Q: The target is the 50S ribosomal protein L11 methyltransferase from Muribaculaceae, possibly just one domain of it: VSQLAGVSAADVFVANINRNIITADLPAYADTLSPGASVILSGFYEEDIPVIMKAAETLGLEYADHTVLDRWASLHLKNQI

The starting minibinder is: REPNVVVLNDKPGVGMRPVPTPAAAGDPRRLRITLELFDKATGRPLPLSDVDAEFRRQAIPILEQLRRLQ

Folding the sequences together gives this model.
């Protein structure tokens, strides 16, 4: 979270951070986003996507796509707010 | 205007940062964002071949997703 000091109005937000930190910090990530921004999250496994999506949907982040390489997932979300 | 790109990475030793890429001719909406990997201690760029395999597996899907935004 401290890495976000001074950040605002992100159009593309990329985080390669583990599942537990992502779910805890996702509201802070969302606060930095411009309308329609893309969020790309990685650092977790494909099986973690549902729990991340549950947190993301409450924040107005909509699923767009995901990719998996050797269990590691990359999840693309769009800021709908 | 140029997109504002934020990159967070909490992996030790290796970071990711945005770099400018030339816009493709004839399409002003094409993504001009490329991420490069870099050595956090020196700040020097690292090719994918120079990072450990586990970090590479995490990074490649990100790069693919970013390319698709274009």
């Amino acid at each position: 979270v401290s890495q976000l000091a001074g950040v605002s109005a992100a159009d593309v937000f990329v985080a390669n951070i583990n599942r537990n930190i992502i779910t805890a910090d996702l509201p802070a990530y969302a606060d930095t986003l411009s309308p329609g921004a893309s969020v790309i999250l990685s650092g977790f496994y494909e099986e973690d996507i549902p729990v991340i999506m549950k947190a993301a949907e409450t924040l107005g982040l909509e699923y767009a796509d995901h990719t998996v390489l050797d269990r590691w997932a990359s999840l693309h979300l769009k800021n709908q707010i | 205007r140029e997109p504002n790109v934020v990159v967070l990475n909490d992996k030790p030793g290796v970071g990711m940062r945005p770099v400018p890429t030339p816009a493709a001719a004839g399409d002003p909406r094409r993504l001009r964002i490329t991420l490069e990997l870099f050595d956090k201690a020196t700040g020097r760029p690292l090719p994918l071949s120079d990072v450990d395999a586990e970090f590479r597996r995490q990074a490649i899907p990100i790069l693919e997703q970013l390319r698709r935004l274009q």

A: Every structure and binding outcome discussed here is a computational prediction, not a measurement.

Q: The first variant is L8M+R57M. On the binder's first strand, L8 touches target Q3, L4, F13, A15, I17 and Y29. On its helix, R57 lies against target L69 and W72 and forms a salt bridge with D70. Would this variant improve on the starting design?

A: No, it's predicted to be a lateral change, so the start remains the current lead. M8 keeps its backbone hydrogen bonds to target V14 and N16 but packs only against L4, F13 and A15. M57 keeps its neighbours without the salt bridge, which suggests that this charge pair is dispensable.

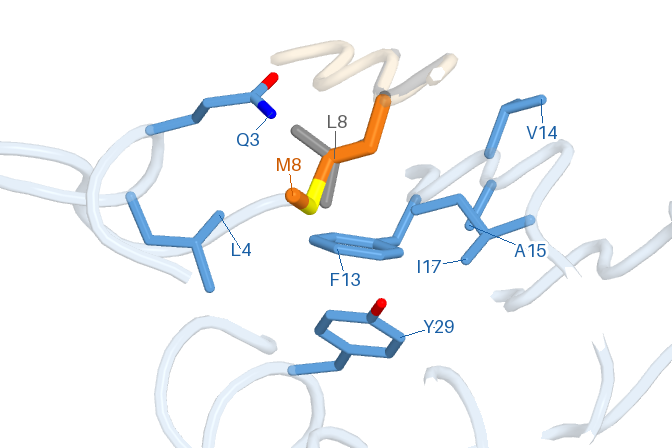
L8M among target residues including L4, F13 and Y29, with the old side chain gray, the new one orange and the target's residues blue. In every panel, a dashed line is a polar contact in that particular model; some don't hold up in repeat predictions, and the text doesn't count them.

Q: On the binder's third strand, I33 rests on target V12 and L35 on target V14. Is I33R+L35A harmful or helpful to the complex?

A: Harmful, by the predictions. Neither new residue keeps a steady hold on the target, and other contacts go too, including that of binder L8 with target A15. A charged side chain and a very short one probably cover the target's valines poorly.

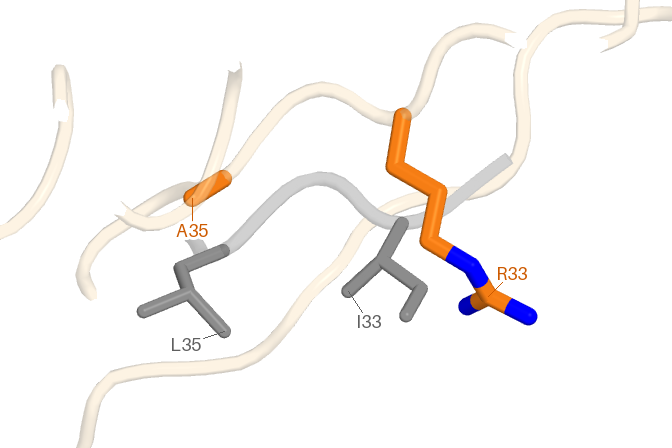
I33R+L35A, with the old binder overlaid on the new pose and no target residue near enough to draw.

Q: L8Q+L66N changes binder L8, in its cluster around target F13, and helix residue L66, which touches target I40. Any binding penalty?

A: Yes, a predicted penalty. Q8 keeps the backbone bonds but packs only against target F13 and A15, while N66 hardly reaches I40. Since methionine also sheds contacts at position 8 without evident cost, the likelier trouble is placing polar amides on hydrophobic surface, at either site or both.

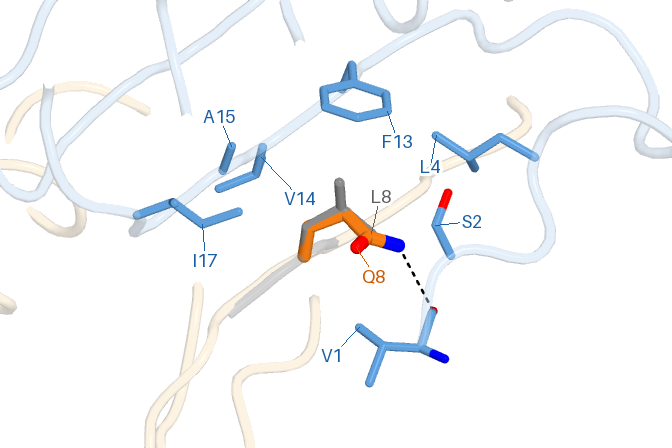
L8Q with nearby target residues, including L4, F13, A15 and I17.

Q: L8I+Q58N alters that same leucine along with helix residue Q58, which hydrogen-bonds to target N16, bonds to S42 through its backbone and leans on W72. Would it be a step up from the current lead?

A: No, the modelled move is sideways. I8 touches target F13, A15 and Y29, and N58 bonds to target N16 and S42 while still meeting W72. Each mutation preserves its position's chemistry, which may be why the pair is tolerated.

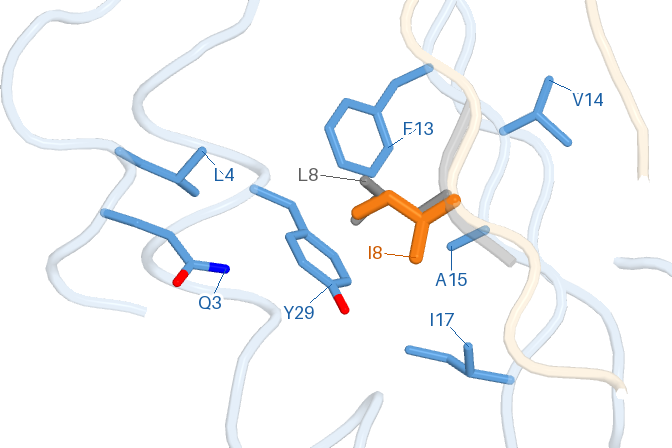
L8I with surrounding target residues, including F13, A15 and Y29.

Q: Binder loop residue E2 only grazes target D11, while E54 on the helix sits against target W72. Does E2H+E54N hurt or help?

A: Neither; it's predicted to be roughly neutral. H2 is just as marginal, and N54 nearly loses touch with target W72. The glutamate's contact with that ring apparently contributes little.

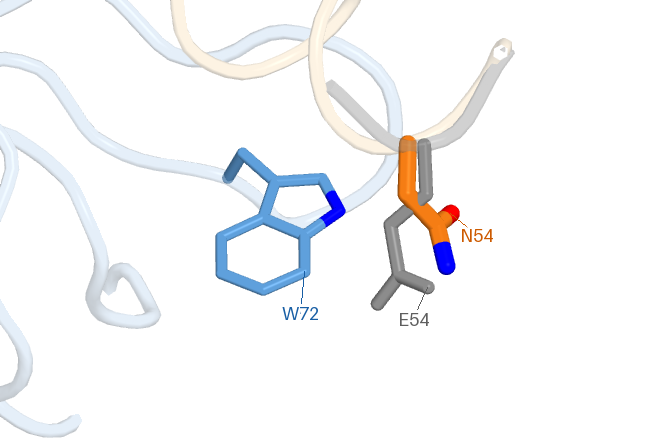
E54N beside target W72.

Q: At the binder's N terminus, R1 forms a salt bridge with target D11. Does R1H cost any binding?

A: No cost is predicted, and no bonus either, so the starting design is still the current lead. H1 has no lasting target contact. A salt bridge at a chain end is often mobile and exposed to water, which could explain why it isn't missed.

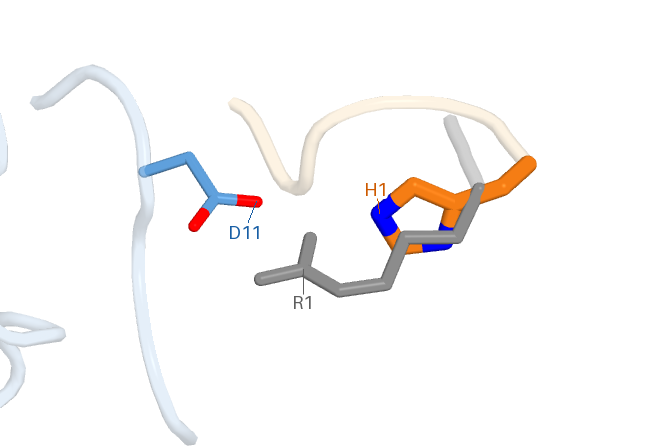
R1H shown with target D11.

Q: P20, on the binder's second strand, makes no steady target contact, and P61, in the helix, touches target T67 and L69. Would switching to P20F+P61M improve the design?

A: Yes, a predicted improvement, and it becomes the current lead. F20 stays off the interface, but M61 spreads across target V68, L69, W72, A73 and S74. Methionine plausibly fills this patch better, and removing a proline may steady the helix, though a contribution from F20 can't be excluded.

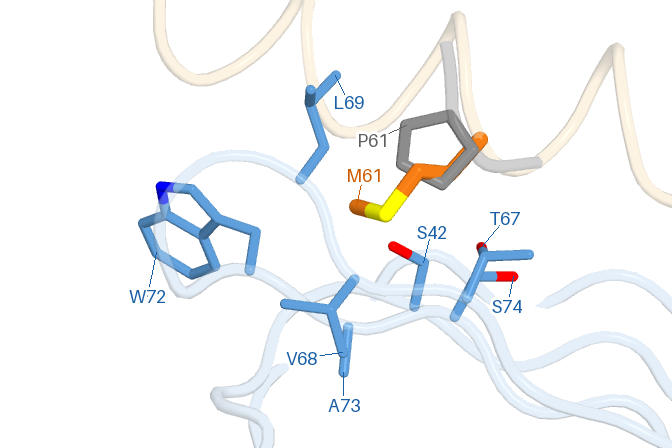
P61M with target S42, T67, V68, L69, W72, A73 and S74.

Q: E54D+A59I changes two helix residues: E54, which lies on target W72, and A59, which has no regular partner on the target. Harmful or helpful?

A: Helpful in the predictions, so both mutations join the current lead. D54 packs against target W72 and also hydrogen-bonds to it, while I59 just brushes target N16. The shorter acid may place its carboxylate better for the indole NH, but the two mutations' effects can't be separated here.

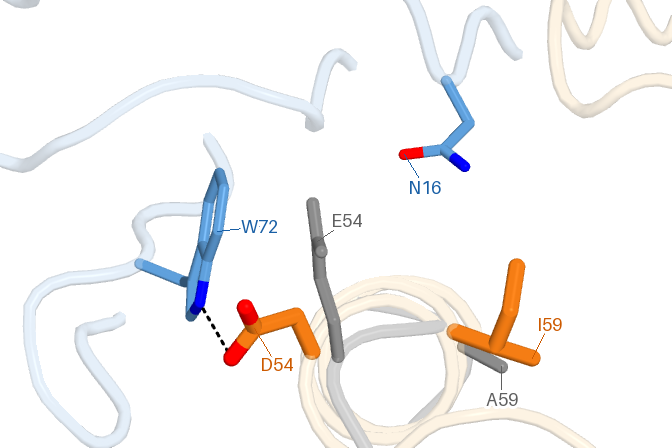
E54D+A59I with target N16 and W72.

Q: In this lead, binder loop residue E2 has no steady contact with the target. Any penalty from E2L?

A: None; it's a computed bonus, and L2 is carried forward. The leucine doesn't settle on the target either, and binder L69 loses a contact with target I40, so the contacts don't explain the gain.

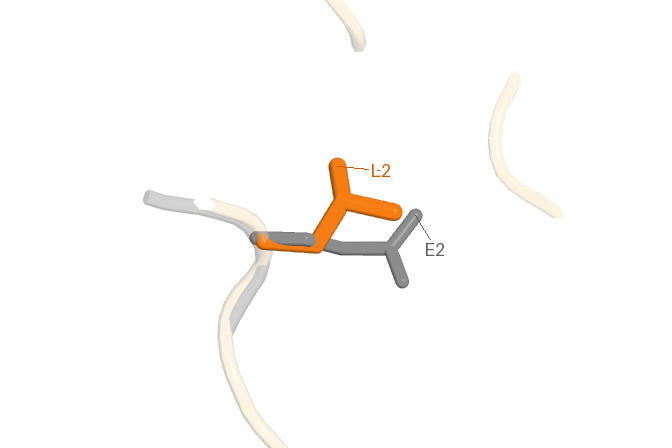
E2L, with no target residue close enough to show.

Q: Helix residue I59 only skims target N16. Would I59D improve on the current lead?

A: No, it's a predicted setback. D59 skims target N16 in the same way, so direct contact offers little explanation. Aspartate is a poor helix former and costly to shield from water, so it may unsettle the binder itself.

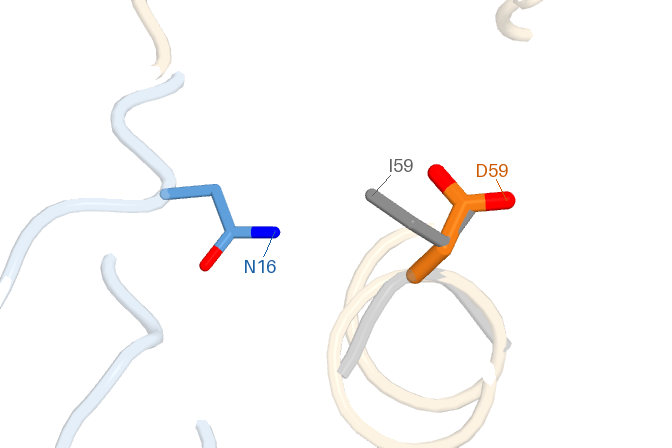
I59D near target N16.

Q: On the binder's first strand, V5 rests on target V12, and V7 now scarcely meets target V14. Is V5Y+V7I good or bad for the complex?

A: Bad, as modelled. Y5 still touches target V12, and I7 makes firmer contact with target V14, so lost contacts aren't the evident cause. The extra bulk may fit awkwardly where the two proteins' strands pair.

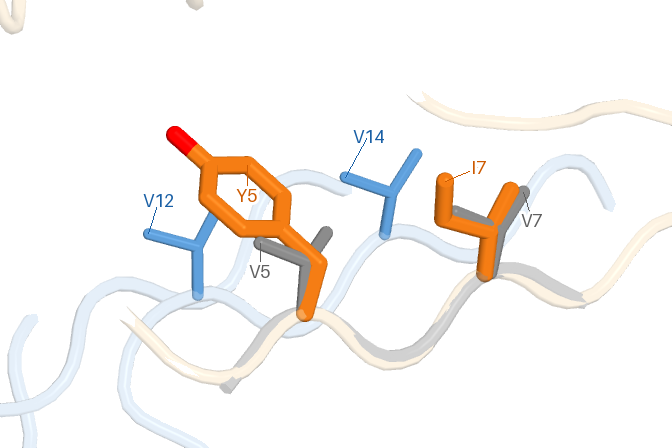
V5Y+V7I with target V12 and V14.

Q: F55, on the binder's helix, has only a glancing contact with target N16. Is there a binding price for F55V?

A: None is expected, nor any gain, so the current lead keeps F55. V55 is equally peripheral, suggesting that the interface doesn't need an aromatic ring here.

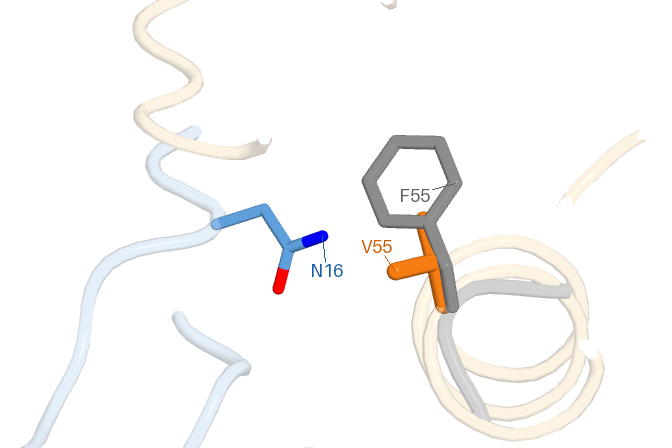
F55V near target N16.

Q: Near the end of the binder's helix, R68 forms a salt bridge with target D65, and L69 touches target V12 and S38. Would trading the current lead for R68P+L69W be an advance?

A: No, the predictions show a step back. P68 has no steady target contact, while W69 keeps the leucine's partners. The lost salt bridge, proline's disruption of the helix or tryptophan's bulk could each be responsible.

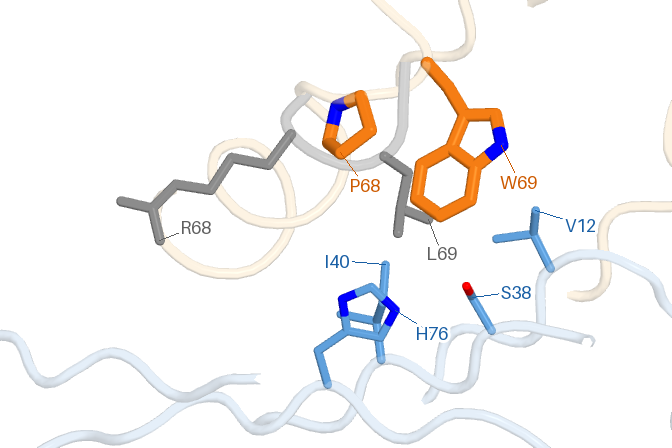
R68P+L69W with target V12, S38, I40 and H76, the old binder overlaid on the new pose.

Q: V5A+L8V returns to the binder's first strand, where V5 meets target V12 and L8 sits among target Q3, L4, F13, A15, I17 and Y29. Does it help or harm?

A: It's predicted to harm. A5 hardly reaches target V12, and V8 keeps its backbone bonds but packs only against target Q3, F13 and I17. Methionine and isoleucine appear tolerated at position 8, so valine may be too small, or the damage may come from A5.

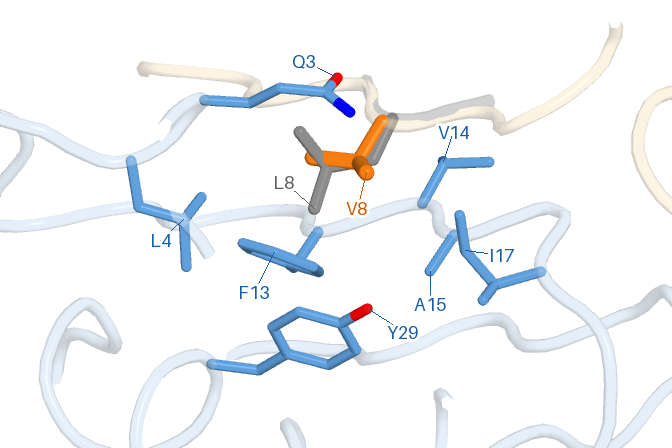
L8V with target residues including Q3, F13, I17 and Y29.

Q: Neither T21, on the binder's second strand, nor P47, in one of its loops, is in steady touch with the target. Any binding penalty from T21V+P47R?

A: None; predicted binding improves, and this variant becomes the current lead. V21 and R47 also stay off the interface, so the contacts leave the result unexplained. Valine's preference for strands might help the binder's fold, but that is conjecture.

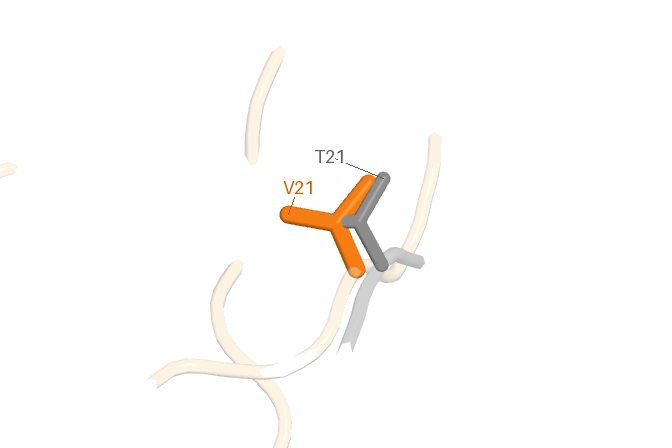
T21V, with no target residue within drawing range.

Q: On the helix, D54 hydrogen-bonds to target W72, and Q58 bonds to target N16 while lying against G43 and W72. Would D54M+Q58R improve on the current lead?

A: No, it's a large predicted setback. M54 still touches target W72 but loses the hydrogen bond. R58 keeps the glutamine's partners and adds a bond to the backbone of target N16. The lost bond may matter, as may fitting a long, charged arginine into a site that accepts neutral amides, but the contacts alone don't account for so large a drop.

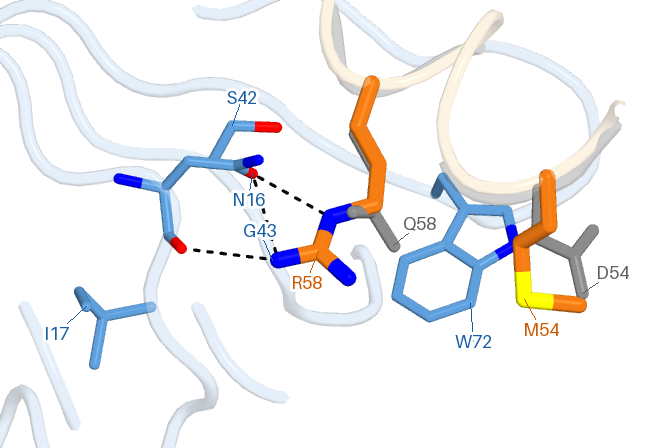
D54M+Q58R with target N16, I17, S42, G43 and W72.

Q: Which design comes out best overall?

A: The one carrying E2L+P20F+T21V+P47R+E54D+A59I+P61M. It is predicted to bind far better than the start, and its interface is modelled with confidence.

Its sequence is: RLPNVVVLNDKPGVGMRPVFVPAAAGDPRRLRITLELFDKATGRPLRLSDVDADFRRQIIMILEQLRRLQ

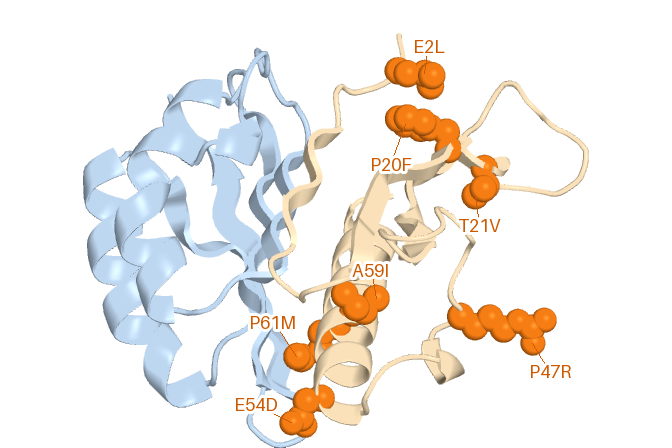
The whole final complex, with the target pale blue, the binder pale orange and side chains that differ from the start as orange spheres.

Q: What does this target want from a binder?

A: The predictions favor a paired strand backed by a helix. Binder N4, V6, L8 and D10 make backbone hydrogen bonds along the target from D11 to N16. Valine suits binder position 5, against target V12. Position 8 suits leucine or a similarly sized hydrophobic residue, facing the patch around target F13.

On the helix, the favored set is aspartate at 54 for target W72, a neutral amide at 58 for target N16, and methionine at 61 for the surface around target L69 and A73. Binder I62, L66 and L69 together cover target V12, V14 and I40, while binder Q65 bonds to target S74 and binder R68 pairs with target D65. Positions with little or no contact count too: leucine is favored over glutamate at 2, and isoleucine over aspartate at 59. The salt bridges from binder positions 1 and 57 look optional.

Most of the warnings come from paired mutations, so the blame is uncertain. The predictions disfavor polar or undersized replacements for the binder's hydrophobic contact residues, extra bulk at 5 and 7, proline at 68 with tryptophan at 69, and above all methionine at 54 with arginine at 58.